# Fitting a nanobody to a greasy patch with a charged rim

How do you cover exposed hydrocarbon while accommodating the charges around it? That is the problem posed by a bacterial ketopantoate reductase C-terminal domain-containing protein, whose helices present leucines and aromatic rings beside lysine, arginine and acidic side chains. All structures and outcomes here are computed, with none measured by experiment.

The target: MAVRVSDDIQAELWEKFVFISALSAACGLARAPIGAVRDAPLGEELIRRAVAEVAAVARARGIALSSSPDRVVERILGLDPALRPSFLLDLERGGPTELDVLSGTVSRLGAEEGVATPVHDTAWTAFSAATVA

The starting nanobody: QVQLVESGGGLVQAGGSLRLSCAASGRTSDILYSGWFRQAPGKERDIVAAIYWIDGRTYYADSVKGRFTISRDNAKNTVYLQMNSLKPEDTAVYYCNANIFDSRDYELSYSWGQGTQVTVSS

This is the structural model for those sequences.
Amino acid sequence: MAVRVSDDIQAELWEKFVFISALSAACGLARAPIGAVRDAPLGEELIRRAVAEVAAVARARGIALSSSPDRVVERILGLDPALRPSFLLDLERGGPTELDVLSGTVSRLGAEEGVATPVHDTAWTAFSAATVA
Amino acid sequence: QVQLVESGGGLVQAGGSLRLSCAASGRTSDILYSGWFRQAPGKERDIVAAIYWIDGRTYYADSVKGRFTISRDNAKNTVYLQMNSLKPEDTAVYYCNANIFDSRDYELSYSWGQGTQVTVSS
Repeated sequence: MAVRVSDDIQAELWEKFVFISALSAACGLARAPIGAVRDAPLGEELIRRAVAEVAAVARARGIALSSSPDRVVERILGLDPALRPSFLLDLERGGPTELDVLSGTVSRLGAEEGVATPVHDTAWTAFSAATVA
Repeated sequence: QVQLVESGGGLVQAGGSLRLSCAASGRTSDILYSGWFRQAPGKERDIVAAIYWIDGRTYYADSVKGRFTISRDNAKNTVYLQMNSLKPEDTAVYYCNANIFDSRDYELSYSWGQGTQVTVSS
């Protein structure tokens, strides 16, 4: 899909989306702050894969990302290790959760573009199943 | 860093229609999604509808599905709520909001408008 209204705003939005959806998926799957995820076995690899998935979806949708996946990973790994994405709790009373908004969007767009997004697929399933309680 | 201004509220008879607008200004690239909430007297503020800025997907509360439509004009940074088949139960102050992620500060927040009154008379 080639046509976008205001390409600069879309590119900026996608840059932020790569960062926040990968961070959300990793911390959401672990139910832990970023430091604990990062330091767990294969934690850095999980983060790297989450970033790569969203970046691939953005590319498939024609978005020219200015930050490389490696730079996004560096930013995530450099966060305050106690950081727990509070946005997992920001959507109030009966609306979609932030994980549905982020990982669910990555999974749906990946499916539309033929891009595999297994980390985000798993995150979306895991969080959706847990919120039944 | 994001300012929201609502307009379009008013008095309308049951069965009528209104269109609310929410103009966003400032760092609008920080917006992940926009939504409409409403607060009836003595009640908490409840979600009505939301639109994701990344892909344009929408969410609706069950009480408004099929009657209300949320949309976005990207060129104007404006989100609309088309409200059809209005009922007295829809009477409330309607608030526009935006969920905002500022990657420079790593902060998540909501920005809210001042609200616009919608009154539906029978």

Numbering runs sequentially along each chain, without an antibody scheme. Each design changes one binder residue in the current lead, initially the starting nanobody.

## 1. Tyr106Gln

In CDR3, Tyr106 rests against the target's Phe19 and Leu79. With Tyr106Gln, predicted binding suffers. No reliable binding arrangement emerges, probably because a polar amide makes a poor cover for these greasy residues.

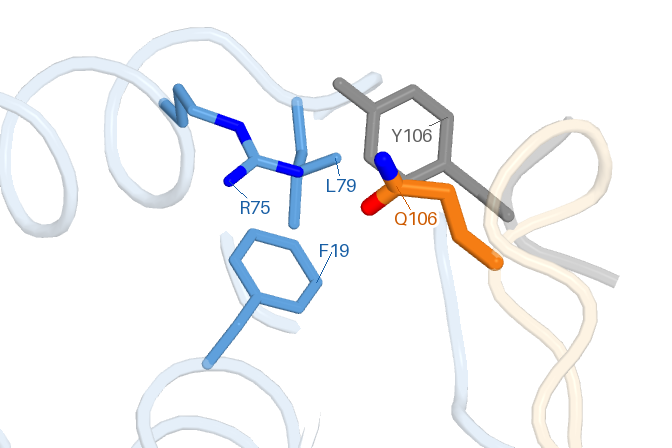
Tyr106Gln beside target Phe19, Arg75 and Leu79, with the old side chain gray, the new one orange and target residues blue. These views use one predicted model apiece and draw its polar contacts as dashes; the text goes by what most predictions agree on, which may be fewer bonds.

## 2. Ile31Leu

Ile31 in CDR1 only grazes the target's Leu13. The Ile31Leu variant is predicted to bind worse. Leucine makes the same glancing contact, and binder Tyr110 gains one with target Leu89, so the contacts leave the decline unexplained.

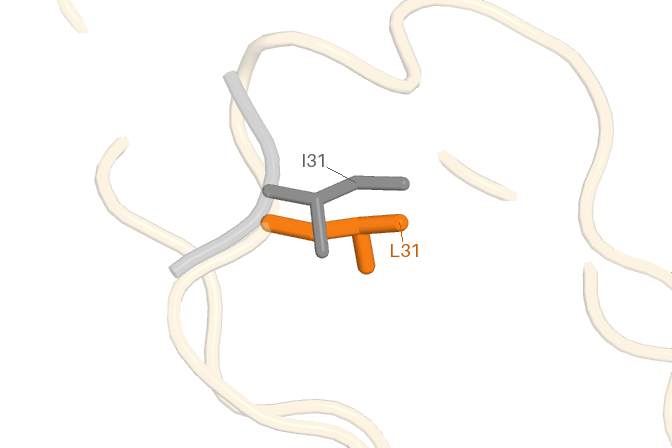
Ile31Leu, with no target residue close enough to draw.

## 3. Tyr106Pro

This substitution replaces the ring lying against target Phe19 and Leu79 with proline. The resulting binder is expected to hold about as tightly as the current lead. Proline keeps both contacts and reaches target Leu83. Given the glutamine result, nonpolar surface seems to matter more here than aromaticity. The lead retains tyrosine.

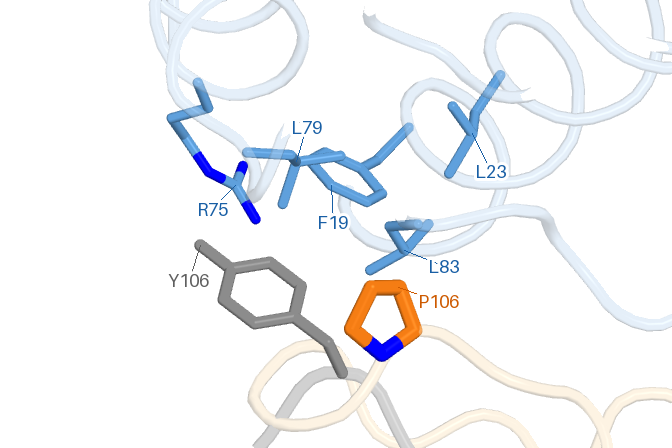
Tyr106Pro with target Phe19, Leu79 and Leu83.

## 4. Leu32Pro

Leu32 in CDR1 brushes the target's Leu13. Predicted affinity for Leu32Pro drops sharply, and the nanobody cannot be placed with confidence. With so little direct contact to lose, the likelier cause is proline distorting the backbone.

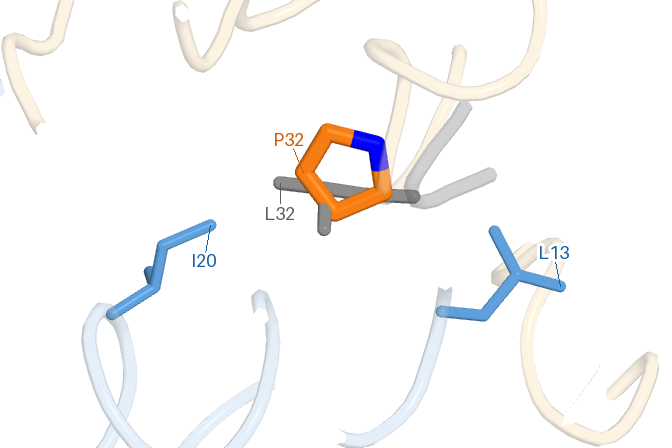
Leu32Pro near target Leu13 and Ile20.

## 5. Arg57Tyr

Arg57 in CDR2 lies against the target's Arg108, putting like charges together. Taken on its own, Arg57Tyr appears to favor binding in the model. Tyrosine keeps the contact, presumably without the repulsion, and binder Asn99 gains a hydrogen bond to target Glu98. This becomes the current lead.

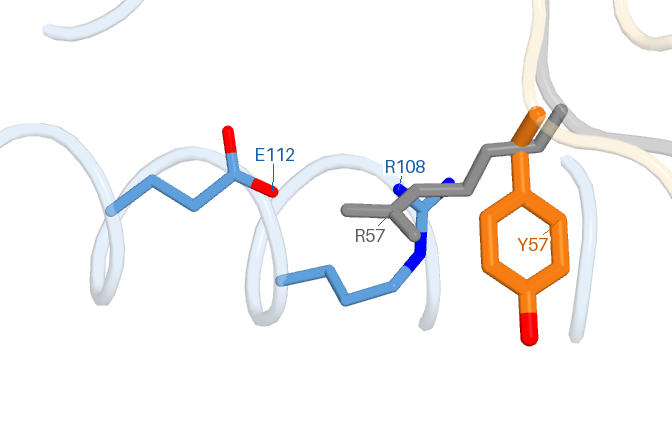
Arg57Tyr beside target Arg108 and Glu112.

## 6. Tyr110Ser

In the current lead, CDR3's Tyr110 leans on the target's Asp90 and Glu92. With Tyr110Ser, modelled binding weakens. Serine makes no lasting contact and may simply be too short. Binder Asn99 also loses its hydrogen bond to target Glu98, and binder Tyr106 its contact with target Leu83.

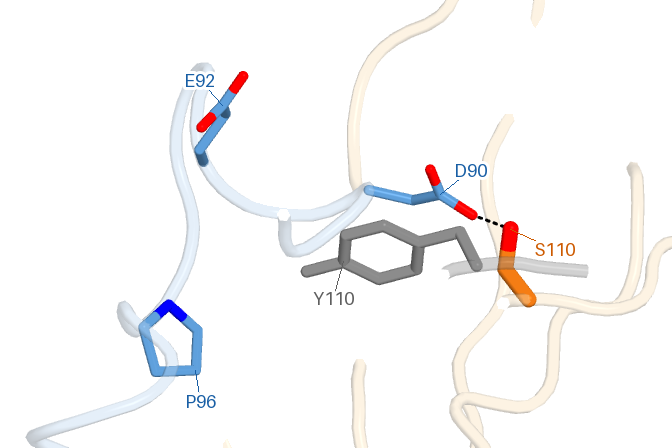
Tyr110Ser with target Asp90, Glu92 and Pro96.

## 7. Tyr52Phe

Tyr52 in CDR2 covers the target's Pro96 and Val101. The Tyr52Phe variant is predicted to bind far worse, with no dependable placement on the target. Only a hydroxyl is removed, which suggests that it matters, although the tyrosine's contacts do not reveal why.

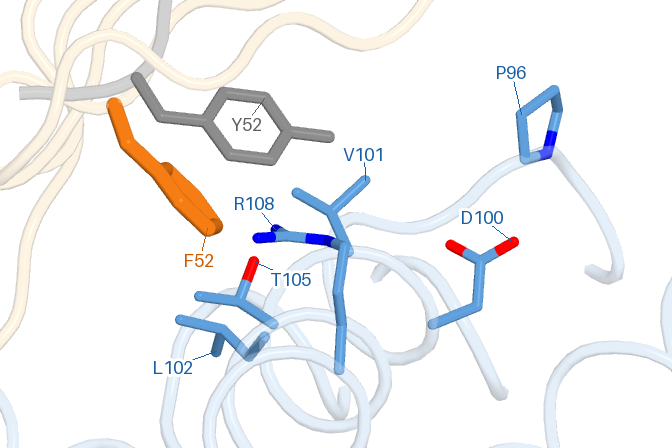
Tyr52Phe near target Pro96, Asp100 and Val101.

## 8. Ile54Met

Ile54 in CDR2 nestles among the target's Leu13, Trp14 and Phe17, with a backbone hydrogen bond to target Gln10. Ile54Met gives a much looser predicted binder than the current lead. The model finds no convincing complex, perhaps because long, flexible methionine fits poorly where a compact, branched side chain sat.

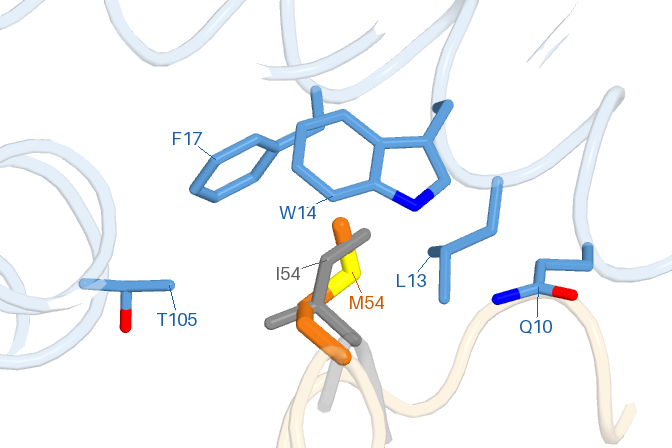
Ile54Met among target Gln10, Leu13, Trp14 and Phe17.

## 9. Tyr110His

Here histidine replaces the tyrosine resting on target Asp90 and Glu92. Predicted affinity goes up. Histidine only skims those residues and target Glu98, while binder Ile54 gains contact with target Thr105. A smaller polar ring may suit this acidic patch while retaining bulk that serine lacks, though such light contacts prove little. The substitution joins Tyr57 in the current lead.

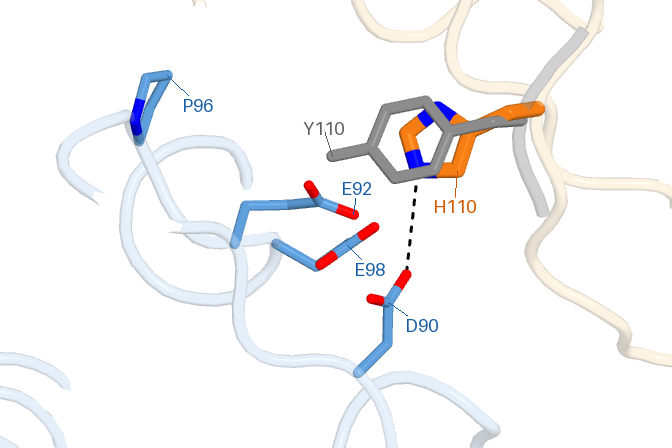
Tyr110His near target Asp90, Glu92 and Glu98.

## 10. Asn99Lys

Asn99 in CDR3 donates a hydrogen bond to the target's Glu98. By itself, Asn99Lys appears to be neutral for predicted binding. Lysine forms salt bridges with target Asp90 and Glu98, but the cost of stripping water from these charges may cancel the benefit. Asparagine stays.

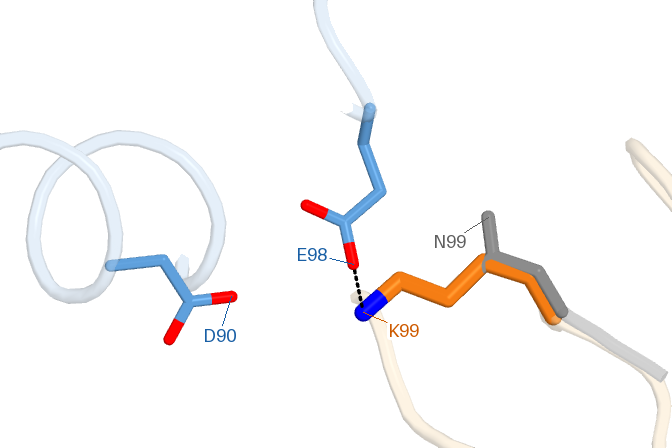
Asn99Lys with target Asp90 and Glu98.

## 11. Ser103Asp

Ser103 in CDR3 makes slight contact with the target's Lys16. With Ser103Asp, computed binding is essentially unaffected. Aspartate sits more fully against the lysine without forming a salt bridge, and binder Asn99 loses its hydrogen bond to target Glu98, possibly offsetting any gain. The lead is unchanged.

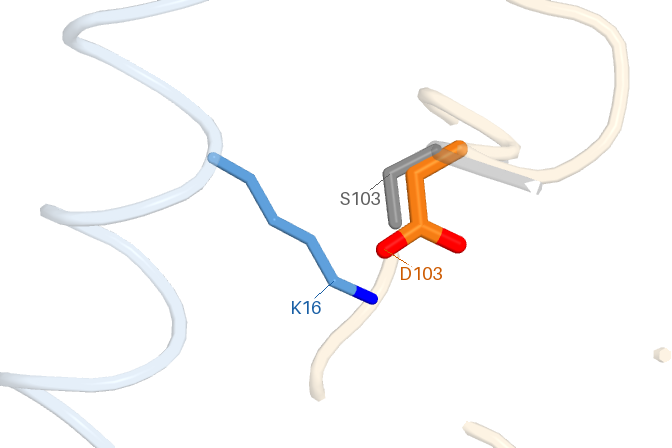
Ser103Asp beside target Lys16.

## 12. Ile54Leu

Ile54 now contacts target Thr105 as well as Gln10, Leu13, Trp14 and Phe17. The Ile54Leu variant is expected to bind far worse, and its position on the target is uncertain. Leucine is as large and greasy as isoleucine but branches farther from the backbone. Together with methionine, this points to a requirement for shape.

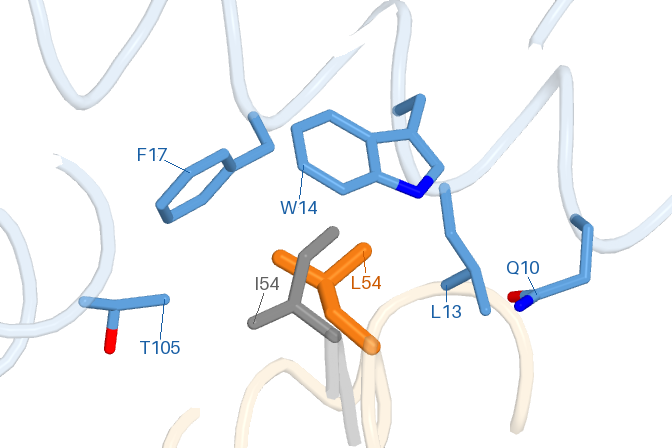
Ile54Leu among target Leu13, Trp14, Phe17 and Thr105.

## 13. Asp55Ala

Asp55 in CDR2 forms a salt bridge with the target's Arg108 and touches its Leu109. Asp55Ala yields a far weaker predicted binder than the current lead. No trustworthy arrangement is found, plausibly because alanine removes the arginine's charge partner.

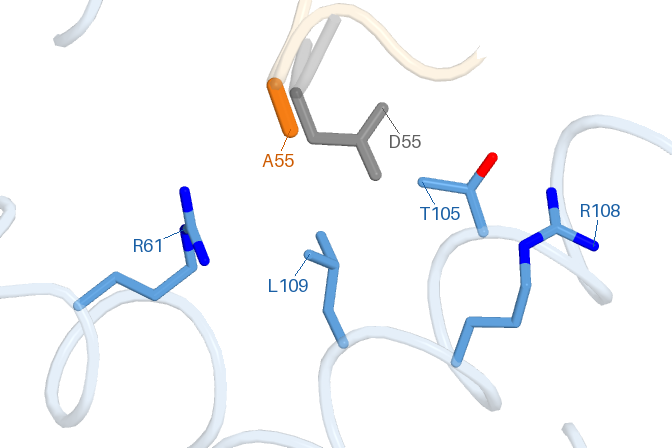
Asp55Ala near target Arg61, Arg108 and Leu109.

## 14. Ser103Glu

This time glutamate replaces the serine that grazes target Lys16. Predicted affinity rises. Glutamate lies against the lysine, again without a salt bridge. Its extra length may position the negative charge better than aspartate does, though the contacts do not distinguish them. The current lead takes on Glu103.

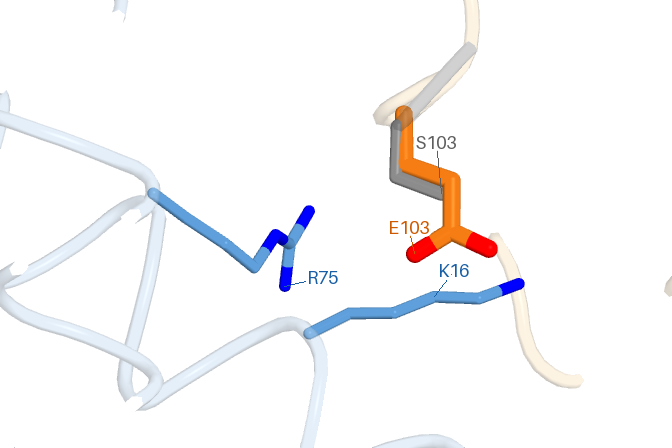
Ser103Glu with target Lys16 and Arg75.

## 15. Asp30Leu

Asp30 in CDR1 makes a salt bridge with the target's Lys16. On its own, Asp30Leu appears to strongly disfavor binding in the model. Leucine still touches the lysine but cannot pair with its charge, and the nanobody shifts. Binder Leu32 trades target Leu102 for Phe17, and binder Leu108 reaches target Ile20. Binder Ser29 and Ile54 lose packing with target Glu12 and Thr105, respectively. The salt bridge probably helps hold the orientation.

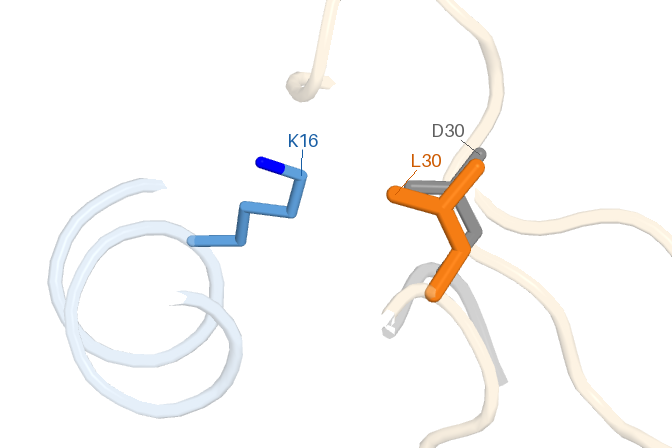
Asp30Leu beside target Lys16.

## 16. Asn99Gly

In the current lead, Asn99 only brushes target Glu98. With Asn99Gly, predicted binding suffers. Glycine has no stable contact and the nanobody moves: its Tyr33 gains contacts with target Leu99 and Asp100, and its Leu32 swaps target Leu102 for Leu13, while its Ser29 lets go of target Glu12. Since lysine is tolerated, having a side chain here may help steady CDR3.

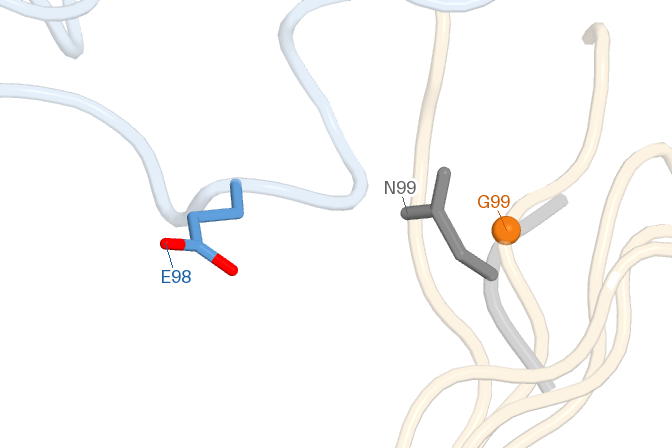
Asn99Gly near target Glu98.

## What this target wants

The best design combines Arg57Tyr, Tyr110His and Ser103Glu. It is predicted to bind far better than the start, with moderate confidence in the modelled interface.

Its sequence: QVQLVESGGGLVQAGGSLRLSCAASGRTSDILYSGWFRQAPGKERDIVAAIYWIDGYTYYADSVKGRFTISRDNAKNTVYLQMNSLKPEDTAVYYCNANIFDERDYELSHSWGQGTQVTVSS

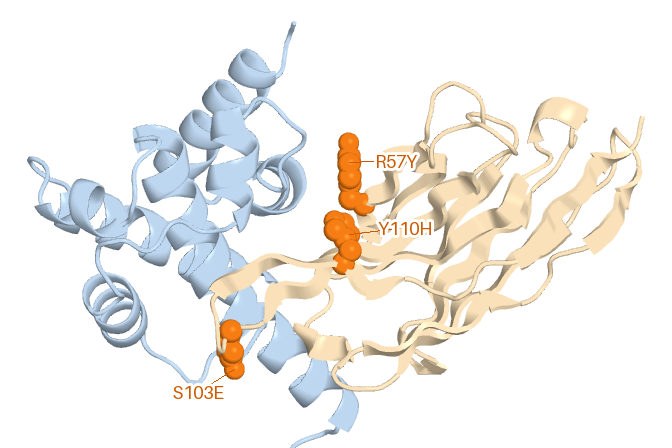
The final complex, with the target pale blue, the binder pale orange and side chains that differ from the start as orange spheres.

Over the greasy surface, the predictions favor isoleucine at binder position 54 against target Leu13, Trp14 and Phe17, and tyrosine at 52 over target Val101. Binder position 106 suits tyrosine or proline against target Phe19 and Leu79. Binder Phe101 also covers target Phe19 and Ile20, though it remains untested.

Around the rim, they favor binder Asp30 and Glu103 by target Lys16, binder Asp55 and a neutral tyrosine at 57 by target Arg108, and histidine at binder position 110 near the acidic patch.

In the binder, they argue against removing either aspartate's salt bridge, facing target Arg108 with another arginine, or putting proline at 32, glycine at 99, glutamine at 106 or serine at 110. Even conservative swaps at 31, 52 and 54 lower predicted affinity, so similar chemistry is no guarantee of a similar fit.